The target is the stage 0 sporulation protein A homolog from Pelotomaculum propionicicum. The site lies toward its C-terminal end, where a strand, nearby helices and loops present hydrophobic side chains among charged ones.

Target sequence: MKKRIMIVDDSVFARKMLHKILTSHNYEVVGEFESGCAAVSEYKNLNPDLVTMDIIMDGMNGLEALNQILSIDPFAKIIVVSSHNNKDFIELALQAGALYFIVKPYAKDHLLQVVEDVLSVHVR

The binder is a nanobody, starting as: QVQLVESGGGLVQVGGSLRLSCVVSGSTFSLPLIGWYRQAPGKRREMVADILGRGIINYAGSVKGRFTISRDNAKKTSYLQMNNVKPEDTGVYYCRLLPSGTYWGQGTQVTVSS

In silico complex, binder last:
Amino acid sequence: MKKRIMIVDDSVFARKMLHKILTSHNYEVVGEFESGCAAVSEYKNLNPDLVTMDIIMDGMNGLEALNQILSIDPFAKIIVVSSHNNKDFIELALQAGALYFIVKPYAKDHLLQVVEDVLSVHVR
Amino acid sequence: QVQLVESGGGLVQVGGSLRLSCVVSGSTFSLPLIGWYRQAPGKRREMVADILGRGIINYAGSVKGRFTISRDNAKKTSYLQMNNVKPEDTGVYYCRLLPSGTYWGQGTQVTVSS
Repeated sequence: MKKRIMIVDDSVFARKMLHKILTSHNYEVVGEFESGCAAVSEYKNLNPDLVTMDIIMDGMNGLEALNQILSIDPFAKIIVVSSHNNKDFIELALQAGALYFIVKPYAKDHLLQVVEDVLSVHVR
Repeated sequence: QVQLVESGGGLVQVGGSLRLSCVVSGSTFSLPLIGWYRQAPGKRREMVADILGRGIINYAGSVKGRFTISRDNAKKTSYLQMNNVKPEDTGVYYCRLLPSGTYWGQGTQVTVSS
């Protein structure tokens, strides 16, 4: 049974790249969103196994979206994928509940290893 | 460089108790998850318990109610309290980290004897 992944990033290029990488490695992309608000409103209905999320987005702050998803589902598995590389901001994302932080640009194999590792976490 | 050191293993009688520790060094970031796994002879490594940095805990069904996981974030240490141990709890116990890739310790042997 394919693991179901939600992608949140306001960059069309970034979403398209992630979609291609994930679907070519036996993952299902169940939703793509360009804003934190849209992702939060659809999270419960889509019930994904994993969320990849850019923290730098227009509108709702990505940390806000992270916090709101975790209030809906405390067991949500979230990987932050972002060009933001400030150490203090990375630490804030991890403290907020992200399971991993990937700084763009990333190697395909590194992304896939992180996705596999995070999906192996048993929190329910 | 990240290192994990498990300790506290040994021989324990059926029904007895044992406390394992996992000390993490070399990590510059918060540890969003520390997990305990075990491997019995001839079996695959299996999850025992996970604890998230925000305090959420999950146990394997076979240990729920008997084992307790905890963590001390300031010391970057996780503890696994094993109570009412059974023969099937025999194995090598490992701790595991996310994020920074998957890191495993060398393991600590637990042997349950009657």

Numbering runs sequentially along each chain, without an antibody scheme. All structures and outcomes here are computed rather than measured. Each candidate is built from, and compared with, the best design so far, called the parent sequence.

Q: In the binder's CDR3, G101 grazes target Y100 and D117. What does G to S at position 101 do?

A: It comes out behind in the prediction, with no reliable placement on the target. The loop may need glycine's small size or flexibility.

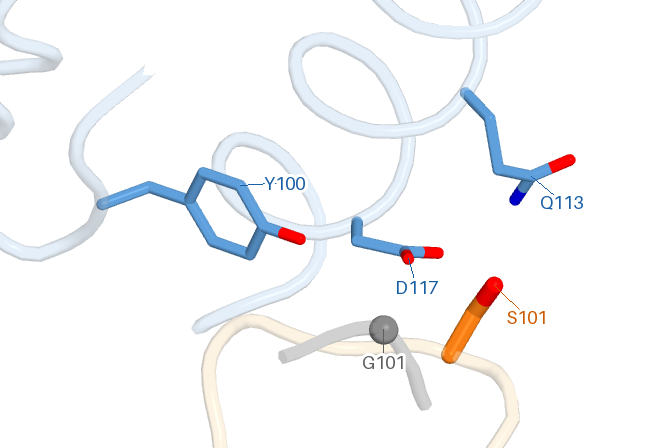
G to S at position 101, overlaid on the parent pose, with the old residue gray, the new one orange and target Y100, Q113 and D117 blue. In every panel, a dashed line is a polar contact in that particular model; a bond that most other predictions lack is treated as absent in the text.

Q: Next door, binder S100 only brushes target Y100. How about S to F at position 100?

A: This candidate comes out ahead in the prediction and becomes the parent sequence. The new ring hardly meets target Y100 either, but binder L98 now rests against that tyrosine, so the benefit may be indirect.

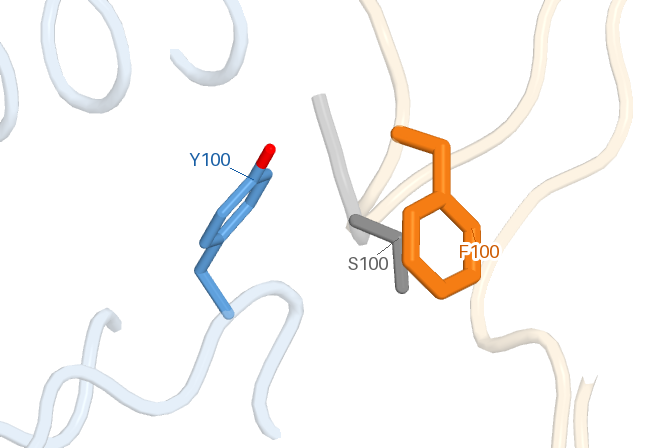
S to F at position 100, beside target Y100.

Q: F29 in CDR1 lies against target K87, I90, E91 and L94. N58 in CDR2 touches target H122 and V123 and hydrogen-bonds to the H122 backbone. What follows from F to L at position 29 with N to D at position 58?

A: The pair comes out ahead in the prediction, and both carry forward. L29 keeps only target L94 and D58 only target V123, while binder P32 gains target L94 and A98. A smaller residue may let CDR1 settle closer, but neither mutation can be credited alone.

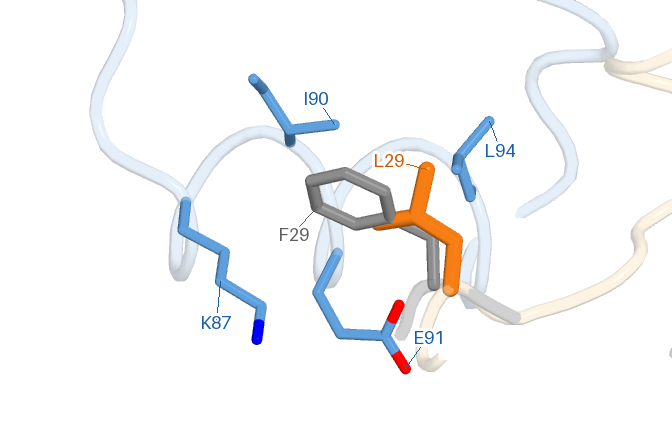
F to L at position 29, with target K87, I90, E91 and L94.

Q: R96 in CDR3 hydrogen-bonds to target S120 and the backbone of target D117. How does R to T at position 96 fare?

A: It lands far behind in the prediction, without a dependable pose. Threonine is probably too short to make those bonds.

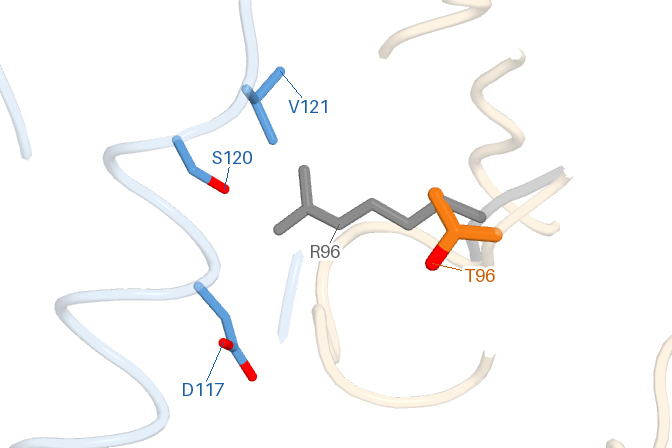
R to T at position 96, overlaid on the parent pose near target D117, S120 and V121.

Q: L98 in CDR3 nestles against target L99, Y100 and V121. What about L to Y at position 98?

A: The prediction puts it far behind. Tyrosine keeps only V121. Binder L29 gains target I90, but binder P32 loses target L94 and A98, and binder R96 loses its bond to target D117. The ring seems too bulky for this hydrophobic patch.

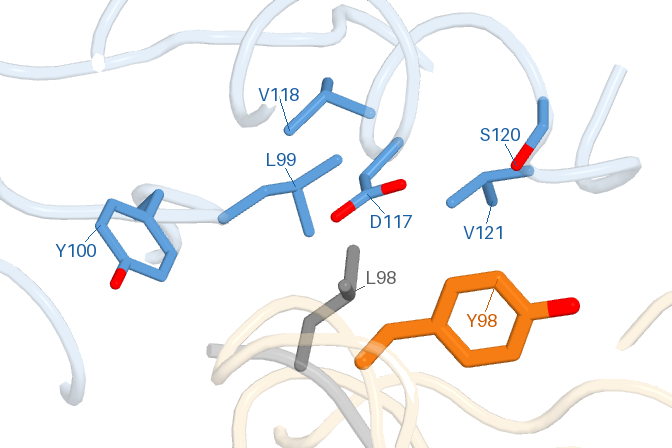
L to Y at position 98, with target L99, Y100, D117 and V121.

Q: L33 in CDR1 contacts target V121, and binder D58 contacts target V123. What happens with L to M at position 33 plus D to L at position 58?

A: Together they come out far behind in the prediction, and no convincing complex forms. Either could disturb the fit along the target's tail, and their effects cannot be separated.

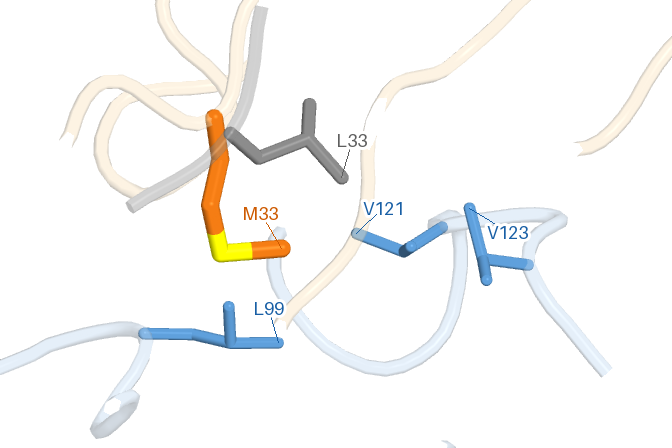
L to M at position 33, overlaid on the parent pose near target L99, V121 and V123.

Q: Binder L29 leans on target L94. What does L to Q at position 29 bring?

A: It falls behind in the prediction. Glutamine still reaches L94, but binder P32 loses target L94 and A98, and binder G101 loses its backbone hydrogen bond to target Y100. A polar amide is probably a poorer neighbor for the target's leucine.

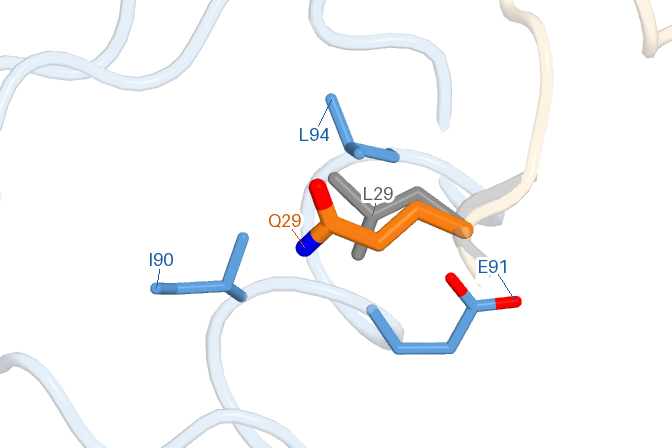
L to Q at position 29, with target I90, E91 and L94.

Q: Binder R96 bonds to target D117 and S120. How does R to L at position 96 compare?

A: This one comes out behind in the prediction. Leucine merely skims target V121, binder P32 loses target L94, and binder G101 loses its bond to target Y100. Together with the threonine result, this suggests the position needs both reach and hydrogen-bond donors.

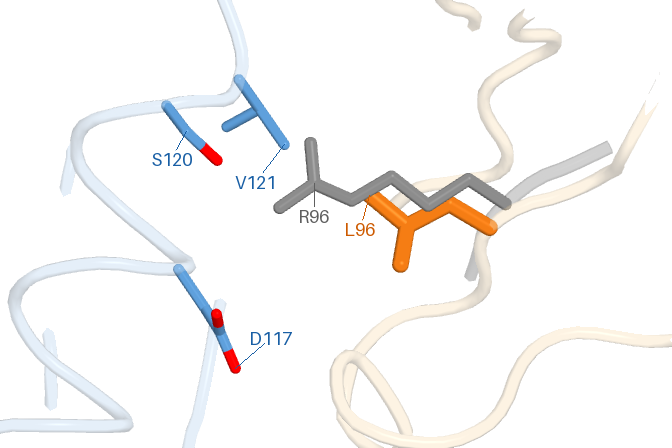
R to L at position 96, with target D117, S120 and V121.

Q: P32 in CDR1 touches target L94, A98 and L99, while binder L98 touches target L99, Y100 and V121. What of P to G at position 32 with L to R at position 98?

A: The candidate ends up far behind in the prediction and cannot be placed with confidence. Loosening CDR1 and putting a charge into a hydrophobic patch are both plausible causes.

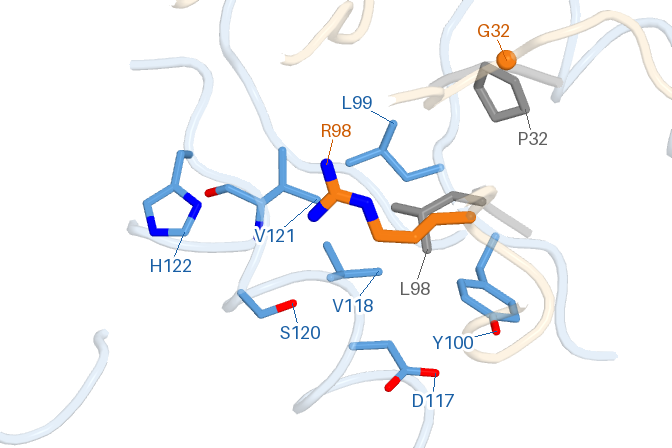
L to R at position 98 and P to G at position 32, overlaid on the parent pose near target L99, Y100 and V121.

Q: Binder P99 and G101 both hydrogen-bond through their backbones to target Y100, and the proline also presses against it. What comes of P to D at position 99 with G to F at position 101?

A: In the prediction they come out far behind, with no trustworthy pose. Crowding at position 101 would fit the earlier serine result, though the new charge could also contribute.

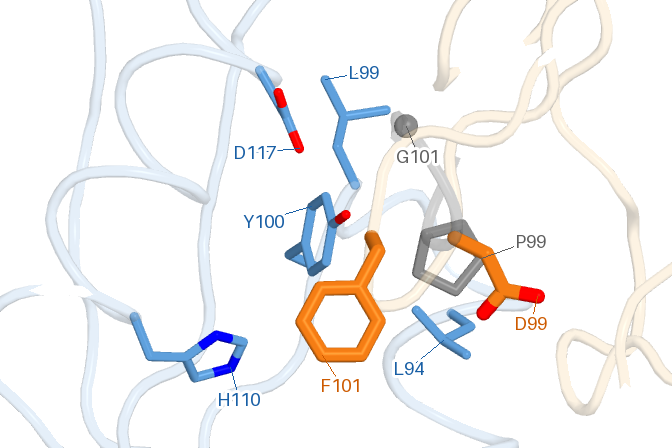
P to D at position 99 and G to F at position 101, overlaid on the parent pose near target L99, Y100 and D117.

Q: Binder F100 makes only glancing contact with target Y100. Where does F to I at position 100 land?

A: Far behind in the prediction, and its placement is uncertain. So slight a contact does not explain this, although phenylalanine now outranks both serine and isoleucine.

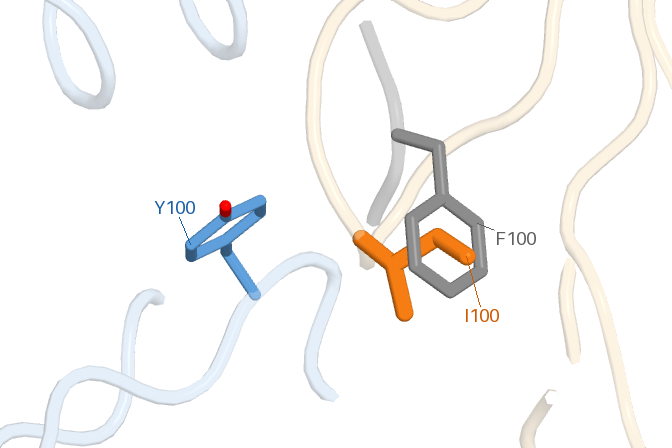
F to I at position 100, beside target Y100.

Q: D50 in CDR2 hydrogen-bonds to the backbone of target H122 and touches target V123. What does D to L at position 50 do?

A: It comes out behind in the prediction. The nanobody sits differently, with L50 against target D117. Leucine's side chain cannot make the hydrogen bond, which may help orient the binder.

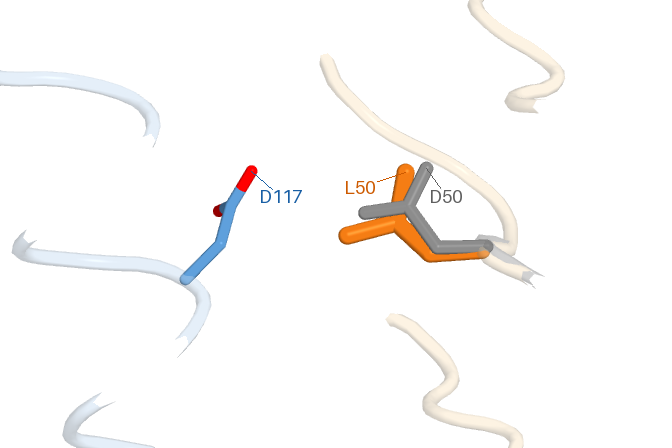
D to L at position 50, near target D117, with the parent overlaid on the new pose.

Q: Binder L98 meets target L99, Y100 and V121. How about L to I at position 98?

A: The prediction places it behind. Isoleucine lies against target D117 instead, binder T102 gains a hydrogen bond to that aspartate, and binder P32 loses target A98. As with tyrosine, shape appears to matter, since even leucine's isomer misses the patch.

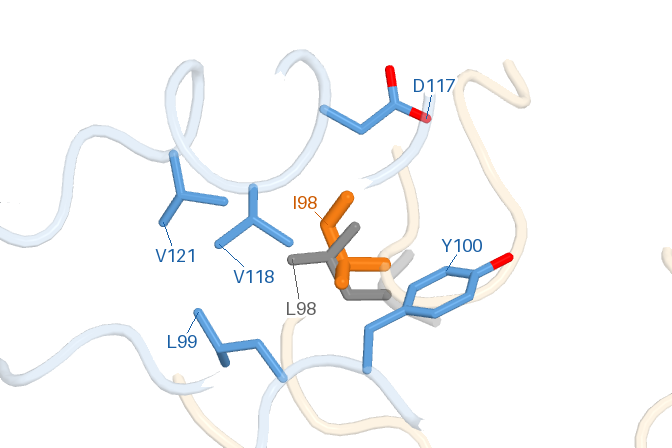
L to I at position 98, with target L99, Y100, D117 and V121.

Q: Binder P99 rests on target Y100 and bonds to it through the backbone. What happens with P to G at position 99?

A: It comes out far ahead in the prediction and becomes the parent sequence. G99 makes a backbone-to-backbone hydrogen bond with target F101. Glycine has the amide hydrogen and flexibility that proline lacks, which probably lets CDR3 pair with the target's strand.

Elsewhere, binder S30 and R54 gain hydrogen bonds to target Q95, and binder L33 reaches target L99. Binder L29 loses target L94, and binder P32 loses target A98 and L99.

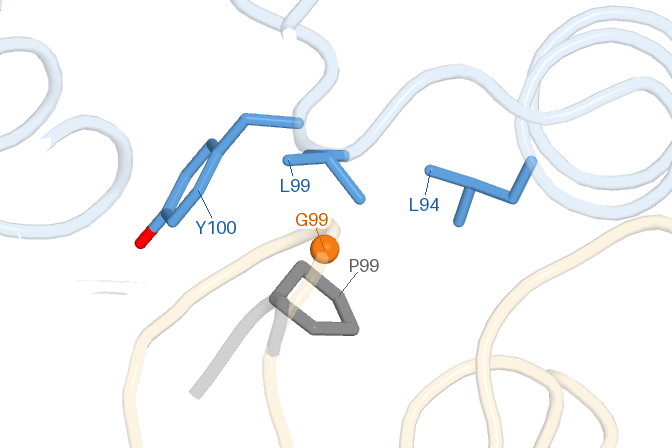
P to G at position 99, with target L94, L99 and Y100.

Q: T28 in CDR1 sits against target K87. What does T to D at position 28 change?

A: The candidate moves ahead in the prediction, and the mutation is kept. D28 forms a salt bridge with K87, and this charge pairing likely anchors CDR1. Binder L29 and S30 now touch target L94, and binder P32 regains target L99. The two bonds to target Q95 disappear, as does binder L33's contact with target L99.

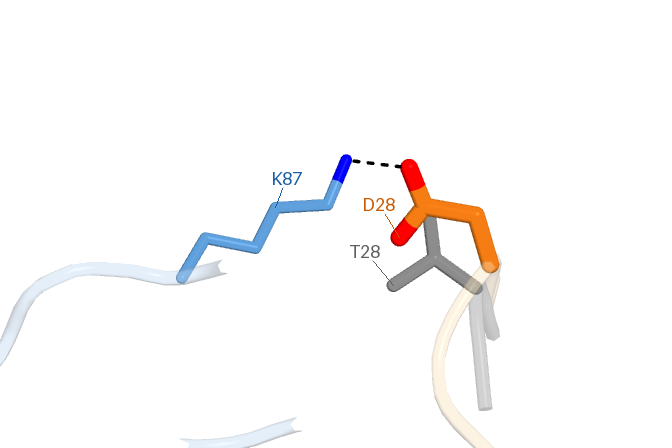
T to D at position 28, near target K87, with the parent overlaid on the new pose.

Q: Binder P32 now rests on target L99. How does P to G at position 32 fare alone?

A: It comes out far behind in the prediction. Glycine holds no consistent contact, binder L29 and S30 lose target L94, and binder D50 loses its bond to target H122. Proline probably supplies both a hydrophobic surface and the stiffness that positions CDR1.

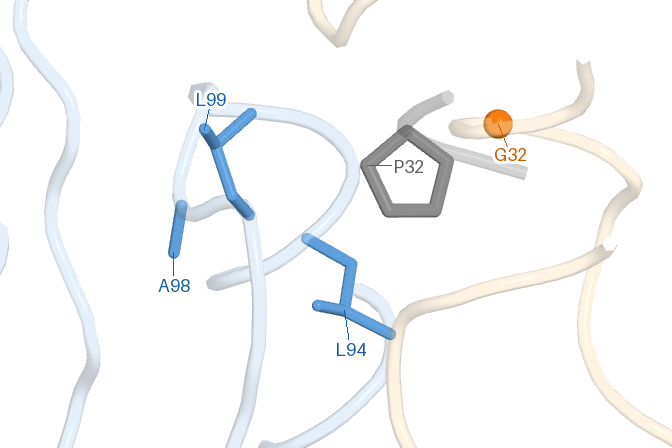
P to G at position 32, with target L94, A98 and L99.

The best design carries D28, L29, D58, G99 and F100. It comes out far ahead of the start in the prediction, with a confidently modelled interface.

Final sequence: QVQLVESGGGLVQVGGSLRLSCVVSGSDLSLPLIGWYRQAPGKRREMVADILGRGIIDYAGSVKGRFTISRDNAKKTSYLQMNNVKPEDTGVYYCRLLGFGTYWGQGTQVTVSS

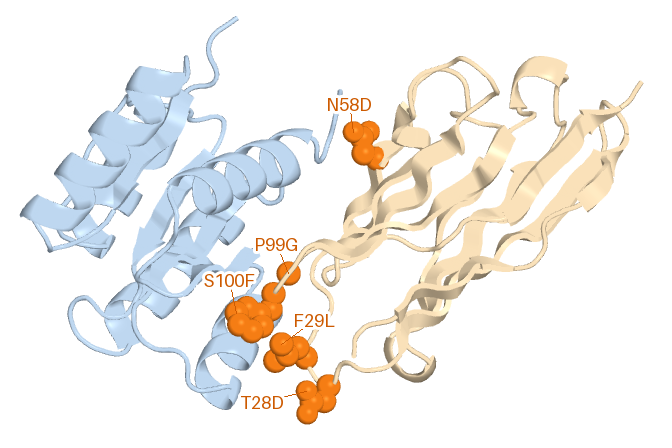
The final complex, with the target pale blue, the binder pale orange and side chains that differ from the start as orange spheres.

For this target, the predictions favor a CDR3 that can lie along the strand. In the final model, binder G99 pairs with the backbones of target L99 and F101, while binder G101 and T102 bond to target Y100. Binder F100 now packs against target I90, F101 and V103, a hydrophobic surface suited to its ring. Leucine is preferred at binder position 98, and arginine at 96, where it reaches target S120.

In CDR1, they favor an acid at 28 facing target K87, leucine at 29 beside target L94, and proline at 32 on target L99. Binder S30 bonds to target E91, and binder L33 covers target V121. In CDR2, D50 and D58 meet target H122, though positions 33 and 58 are never tested alone.

The predictions disfavor shorter side chains at binder position 96, tyrosine or isoleucine at 98, isoleucine at 100, added bulk at 101, glutamine at 29 and leucine at 50. Flexibility depends on location: trading proline for glycine is strongly favored at 99 and strongly disfavored at 32.